# A minibinder against methionine–tRNA ligase

Methionine–tRNA ligase, the target: MEIPFDEFLKLDMRVGKVVEAQQIAESRNLIKMIVDFGFEKRQSVAGLLQYYKPEELTDKKYAFVLNLQRRKFMGVESQCMVLAAEDDKGNVVLLKPEKDVEVGSKIR

Starting binder: GMSKEEILEYAKENDKELFDFLIEAAKKIKKAKSQKDKKEALLEYIIRAFVKFDRKEFRLFMRFMYNVAKEMGNEELIELLKKEALYYGYSKL

Here is the predicted structure of the unmutated complex.
Amino acid sequence: MEIPFDEFLKLDMRVGKVVEAQQIAESRNLIKMIVDFGFEKRQSVAGLLQYYKPEELTDKKYAFVLNLQRRKFMGVESQCMVLAAEDDKGNVVLLKPEKDVEVGSKIR
Amino acid sequence: GMSKEEILEYAKENDKELFDFLIEAAKKIKKAKSQKDKKEALLEYIIRAFVKFDRKEFRLFMRFMYNVAKEMGNEELIELLKKEALYYGYSKL
């Protein structure tokens, strides 16, 4: 189903750099990230522990959506969501810029 | 995908923690007296499951609750589960 371009424009998507990542205590699933967008830093909670060690994420740039309604997980507010692809085998991989680009760059 | 009964049998044999959680969640949802209370309980259990379990276990939980909601004939819970599944990265339950 096609959508109007105006619907696409509602998304605030940007490149963010993960400056800190750690497993959320007592969770088998969740990594908490601190993400730098240049104009601010945000925390993100993502179900990535089966696929990534926290240290693999640190100092890397990924694609994020910033303007979803926020949710809390064990009292930790998730303020942006990293974009990922999942293949038919259940592998989850993060999306990153193909070439280096400034932190906070708009994705369009 | 797996039926409600198949998920319970798998969990009973292989994942006692998940099994107990599935039974607890279903019981709580069915006992809630209003649609508002059922929806609130379901959302609470979804968040708890997402925190507690890995991605495979969480998918089993979501599928199980979808089947429970269908068995109850509760369209509001069915629609809530579909929306929540999309939020957590599952296109179908």

Every structure and effect on binding described here is predicted by computation, not measured.

## The surface around target R28, N29 and Q50

Trial 1 changes E to K at position 9, which has no lasting target contact, and R to P at position 55 in helix 4. Binder R55 forms a salt bridge with target E86, lies against target Y51 and makes a backbone hydrogen bond to target Q50. The design ranks better and becomes the parent sequence, on which further edits are made. Binder P55 rests on target Q50 and Y51, while binder D15 and F53 gain contacts with target R28. A compact residue may fit here better than arginine, though the edits are not tested separately.

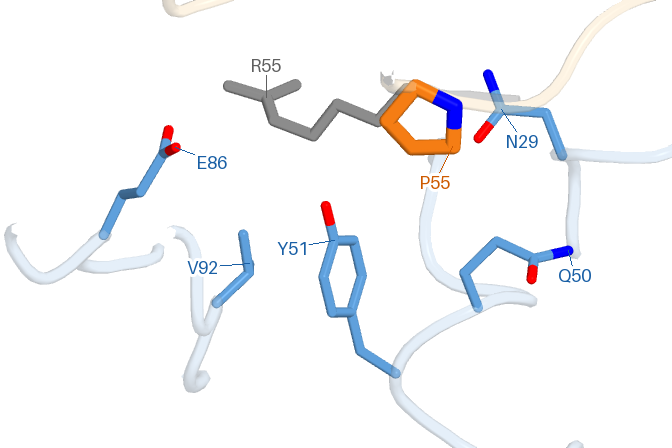
R to P at position 55 near target Q50, Y51 and E86, with the old side chain gray, the new one orange and target residues blue. Only one of the repeated predictions is pictured each time, with dashes for its possible hydrogen bonds; the description keeps to bonds found in a majority of the models.

Trial 2 combines S to E at position 3, L to K at position 43, E to Q at position 57 and Y to A at position 88. Binder S3 and L43 make no regular target contact, E57 pairs with target R28, and Y88 hydrogen-bonds to target R71 and leans on target F73. The variant ranks far worse. It cannot be placed reliably on the target, so losing the tyrosine ring is only one possible cause.

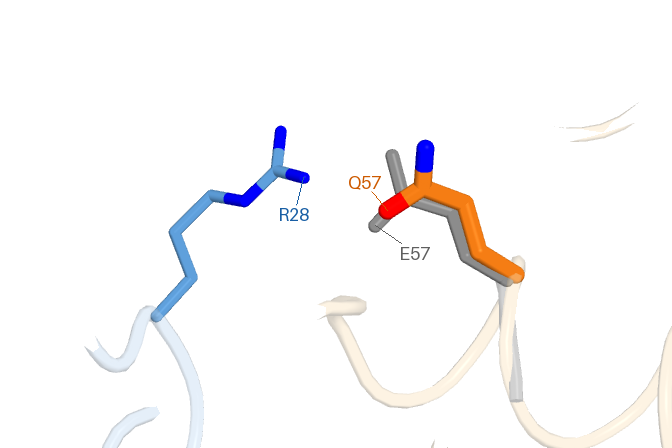
E to Q at position 57, beside target R28.

Trial 3 changes E to F at position 17, F to E at position 50, K to E at position 52 and F to M at position 53. Binder E17, K52 and F53 all meet target R28, K52 only faintly. Binder F50 sits against target L30 and F73, with a backbone hydrogen bond to target N29. This ranks far worse, and no dependable arrangement emerges. Placing a charge against a nonpolar patch is a plausible cost.

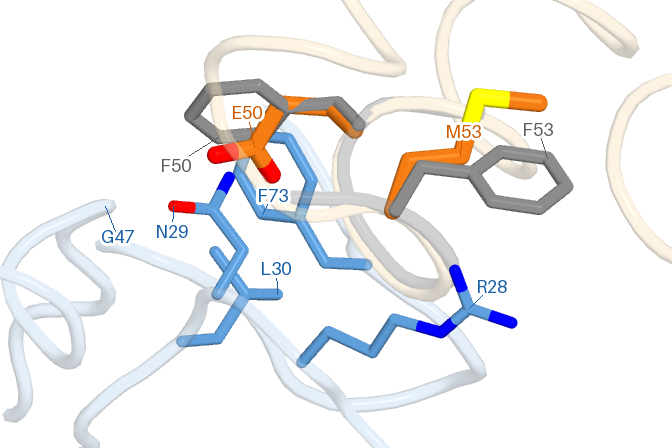
F to E at position 50 and F to M at position 53, overlaid on the earlier pose near target R28, L30 and F73.

Trial 4 changes D to T at position 54 and P to Q at position 55. Both old residues touch target Q50, and the proline also touches target Y51. The pair ranks better and is carried forward. Binder T54 makes only light contacts, but Q55 hydrogen-bonds to target N29 through backbone and side chain while staying against target Y51. Binder K56 gains a backbone bond to target Q50, and binder F50 reaches target G47. Glutamine's ability to donate hydrogen bonds, which proline lacks, may help seat this segment.

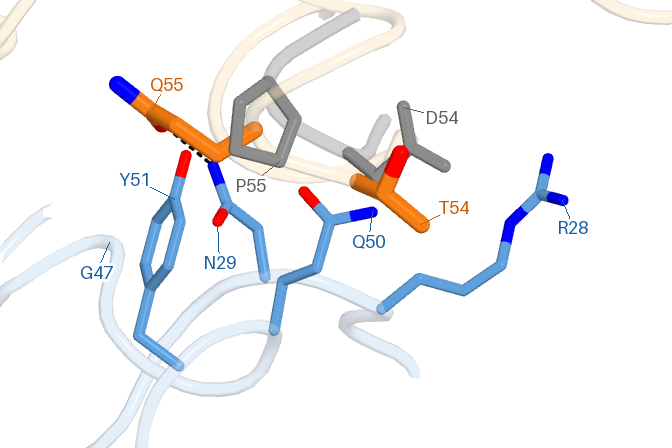
D to T at position 54 and P to Q at position 55, with target N29, Q50 and Y51.

Trial 5 changes D to Q at position 15, Q to M at position 55, K to L at position 56 and E to Q at position 84. Binder D15 grazes target R28, binder Q55 and K56 hold target N29, Q50 and Y51, and binder E84 pairs with target R71. The result ranks far worse. Backbone bonds persist, but M55 lacks the side-chain bond to target N29, and Q84 replaces a salt bridge with a hydrogen bond. Either loss could matter.

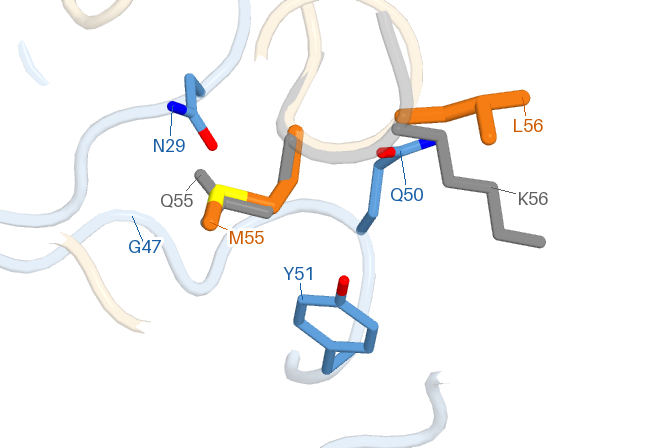
Q to M at position 55 and K to L at position 56, with target N29, Q50 and Y51.

Trial 6 changes D to M at position 15 and I to L at position 47. The aspartate just reaches target R28, and the isoleucine skims target K72 and F73. The design ranks far worse and has no reliable placement. Such faint contacts do not explain the drop.

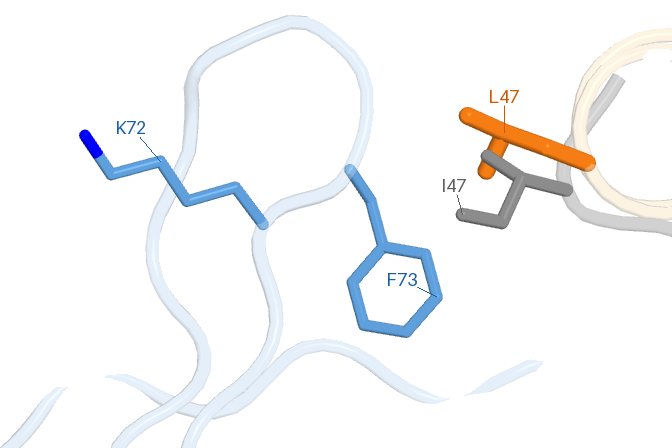
I to L at position 47, near target K72 and F73.

## The surface around target Q50, Y51 and E86

Trial 7 changes F to Y at position 53 and K to R at position 56. Binder F53 brushes target R28 and N29, while binder K56 lies against target Q50 and makes a backbone bond to it. The ranking is about the same, so the parent sequence stays. Binder Y53 keeps the light contacts and R56 the backbone bond, which may be why these conservative edits matter little.

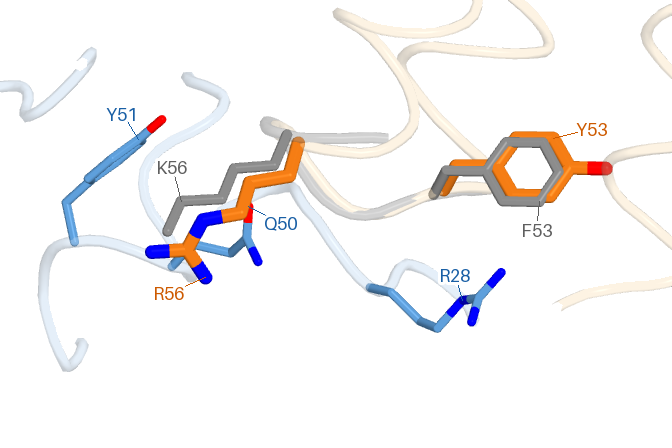
F to Y at position 53 and K to R at position 56, with target R28, Q50 and Y51.

Trial 8 changes I to L at position 23, K to T at position 52, R to K at position 59 and Y to V at position 90. Binder I23 has no regular contact, K52 makes a backbone bond to target R28, and Y90 grazes target E86. Binder R59 pairs with that glutamate and bonds to the backbone of target G90. This design ranks better and becomes the parent sequence. Binder K59 keeps the salt bridge and hydrogen-bonds to target Y51, T52 keeps the backbone bond, and L23 and V90 make no lasting contact. The shorter lysine may suit this site, though any edit could contribute. The gain comes despite lost salt bridges from binder E57 and K92 to target R28 and D88, respectively.

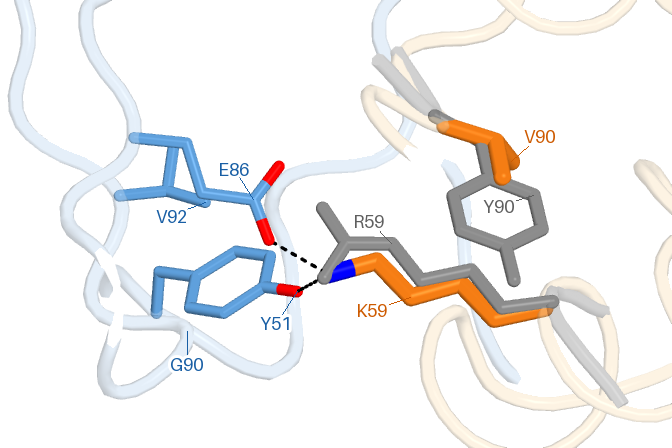
R to K at position 59 and Y to V at position 90, with target Y51, E86 and G90.

Trial 9 changes T to K at position 52 and Q to R at position 55, whose old residues bond to target R28 and N29, respectively. It ranks worse. Binder R55 pairs with target E86 but gives up the bonds to target N29, and binder K52 only brushes target R28. Binder K56 and K59 also lose hydrogen bonds, suggesting that the added salt bridge does not repay a disturbed network.

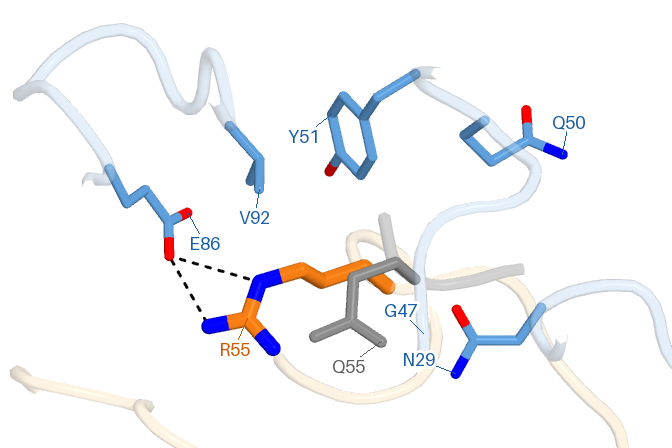
Q to R at position 55, among target N29, Y51 and E86.

Trial 10 changes E to Q at position 17, Q to I at position 55, K to N at position 56 and K to I at position 59. In order, the old residues bond to target R28, N29, Q50, and both Y51 and E86. The combination ranks far worse. Binder N56 bonds to target Q50, but Q17 loses its salt bridge, I55 offers only packing and I59 loses contact. Nonpolar side chains probably serve these polar partners poorly.

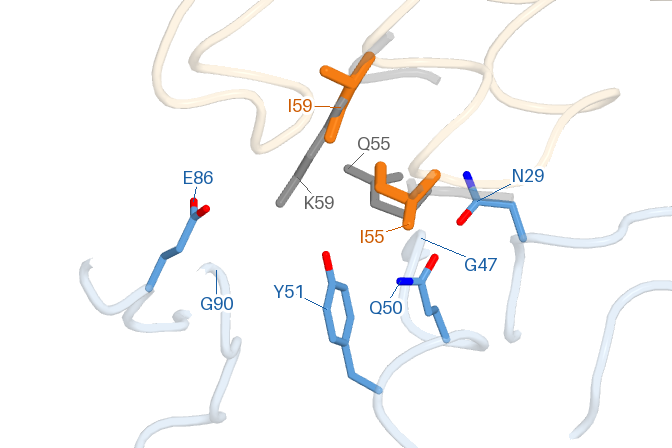
Q to I at position 55 and K to I at position 59, with target N29, Y51 and E86.

Trial 11 changes F to Y at position 53, in light contact with target R28 and N29, and T to I at position 54, which rests on target Q50. The variant ranks worse. Binder Y53 behaves much like phenylalanine, whereas I54 lies against target R28 instead of Q50. Since the tyrosine appears tolerated in trial 7, the larger, nonpolar isoleucine is the likelier cause.

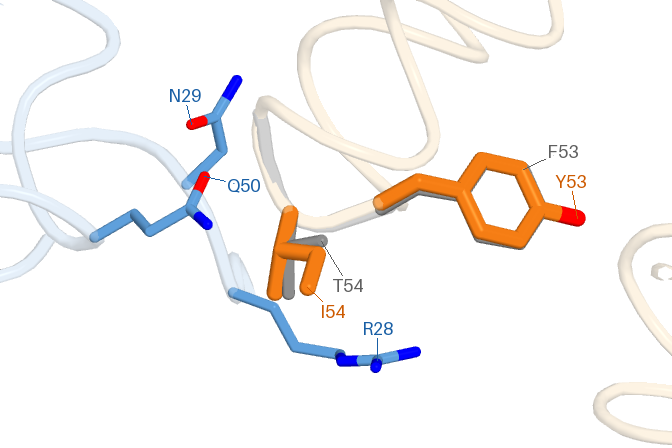
F to Y at position 53 and T to I at position 54, with target R28, N29 and Q50.

## The patch around target F73 and R71

Trial 12 changes I to D at position 47, which skims target F73, and L to H at position 86, which has no regular target contact. It ranks far worse. Neither new residue engages the target, while binder V51 loses target F73 and binder Y87 loses target M81. The polar replacements may disturb the binder's own helix packing.

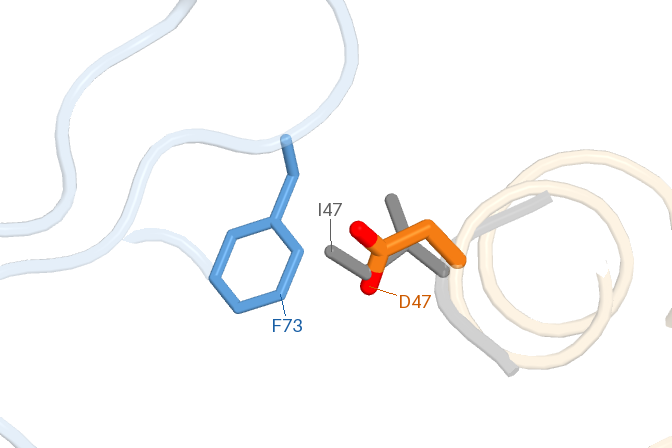
I to D at position 47, near target F73.

Trial 13 changes Y to Q at position 87 and Y to R at position 88, both in helix 5. The first tyrosine covers target R71 and M81, and the second bonds to target R71 and touches target F73. The design ranks far worse. The binder sits differently, with neither new residue holding the target. The rings probably help anchor this helix, and target R71 may repel the new arginine.

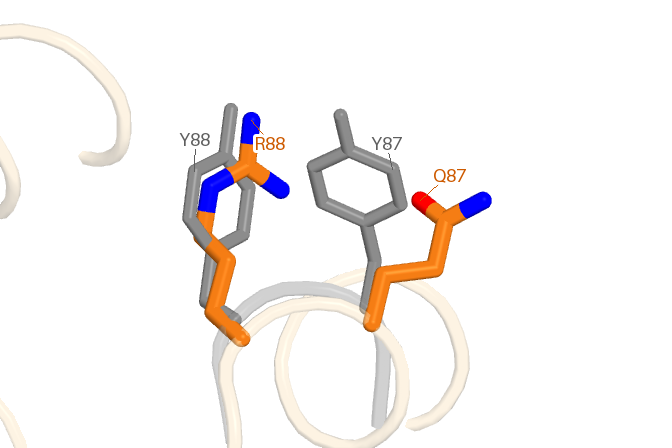
Y to Q at position 87 and Y to R at position 88, with the old binder overlaid on the new pose.

Trial 14 changes E to Y at position 17 and V to W at position 51. Binder E17 pairs with target R28, while binder V51 nestles against target L30, F73 and M74 and makes a backbone bond to target S27. The ranking hardly moves, and the parent sequence is retained. Binder W51 keeps those partners except F73. Binder Y17 loses target R28, but binder E57 takes up the salt bridge, perhaps compensating.

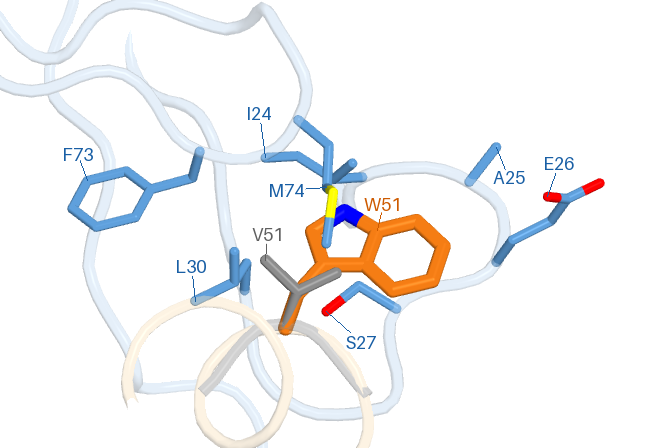
V to W at position 51, among target S27, L30, F73 and M74.

Trial 15 changes F to W at position 50, T to K at position 52, Q to R at position 55 and A to L at position 69. Binder F50 contacts target N29, L30, G47 and F73, binder T52 and Q55 bond to target R28 and N29, and binder A69 has no regular partner. The result ranks worse. Binder W50 preserves the ring's contacts, while K52 and R55 lose the same bonds as in trial 9, which may suffice to explain the decline.

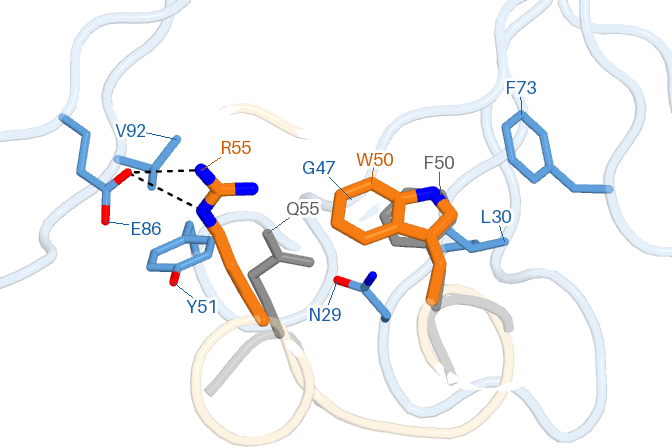
F to W at position 50 and Q to R at position 55, with target N29, L30, F73 and E86.

Trial 16 changes D to F at position 15, F to L at position 53, Y to T at position 87 and Y to F at position 88. Binder D15 and F53 have little or no target contact, whereas the tyrosines hold target R71, F73 and M81. This ranks far worse. Binder T87 scarcely reaches its partners, and F88 keeps ring contacts without the hydrogen bond to target R71. These losses seem the likeliest cause, since contacts at positions 15 and 53 are unchanged.

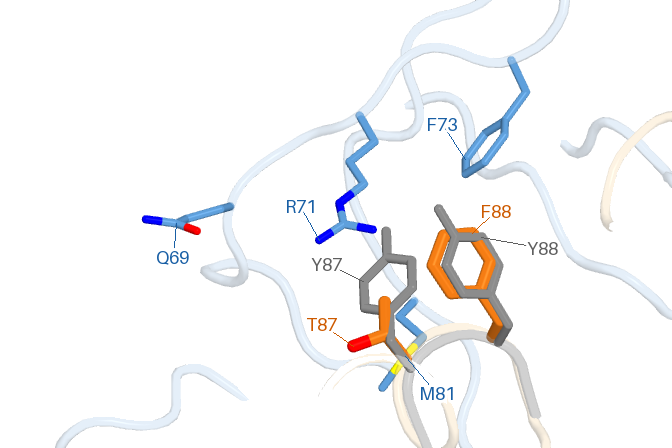
Y to T at position 87 and Y to F at position 88, with target R71, F73 and M81.

## The whole interface

The best design comes from trial 8 and also carries the changes retained from trials 1 and 4. It ranks far better than the start, with a confidently predicted interface.

Final binder: GMSKEEILKYAKENDKELFDFLLEAAKKIKKAKSQKDKKEALLEYIIRAFVTFTQKEFKLFMRFMYNVAKEMGNEELIELLKKEALYYGVSKL

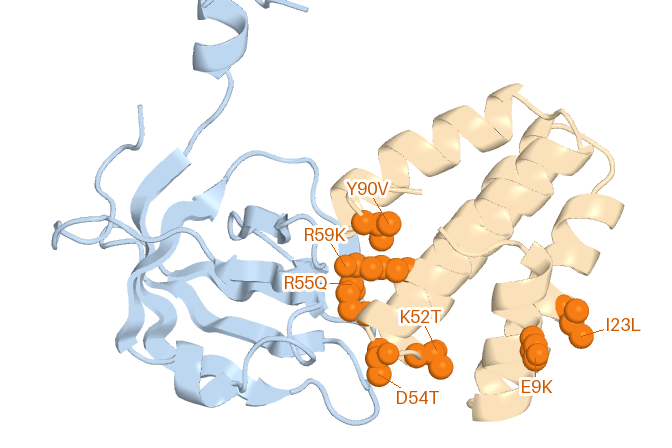
The final complex, with the target pale blue, the binder pale orange and side chains that differ from the start as orange spheres.

The predictions favor nonpolar side chains at binder positions 50 and 51 against target L30, F73 and M74. Nearby, they favor tyrosines at 87 and 88 and glutamate at 84 around target R71. On the polar side, they favor glutamine at 55 for target N29, lysine at 59 for target Y51 and E86, and threonines at 52 and 54. Backbone bonds from binder positions 50, 51, 52 and 56 complete this network, while the salt bridge from binder E17 to target R28 appears replaceable.

They disfavor designs with a charge at 47 or 50, arginine or a long nonpolar side chain at 55, isoleucine at 54, 55 or 59, or the tyrosine pair removed. Because the edits come in groups, these preferences are inferences, but they suggest that preserving packing and hydrogen bonds matters more here than adding salt bridges.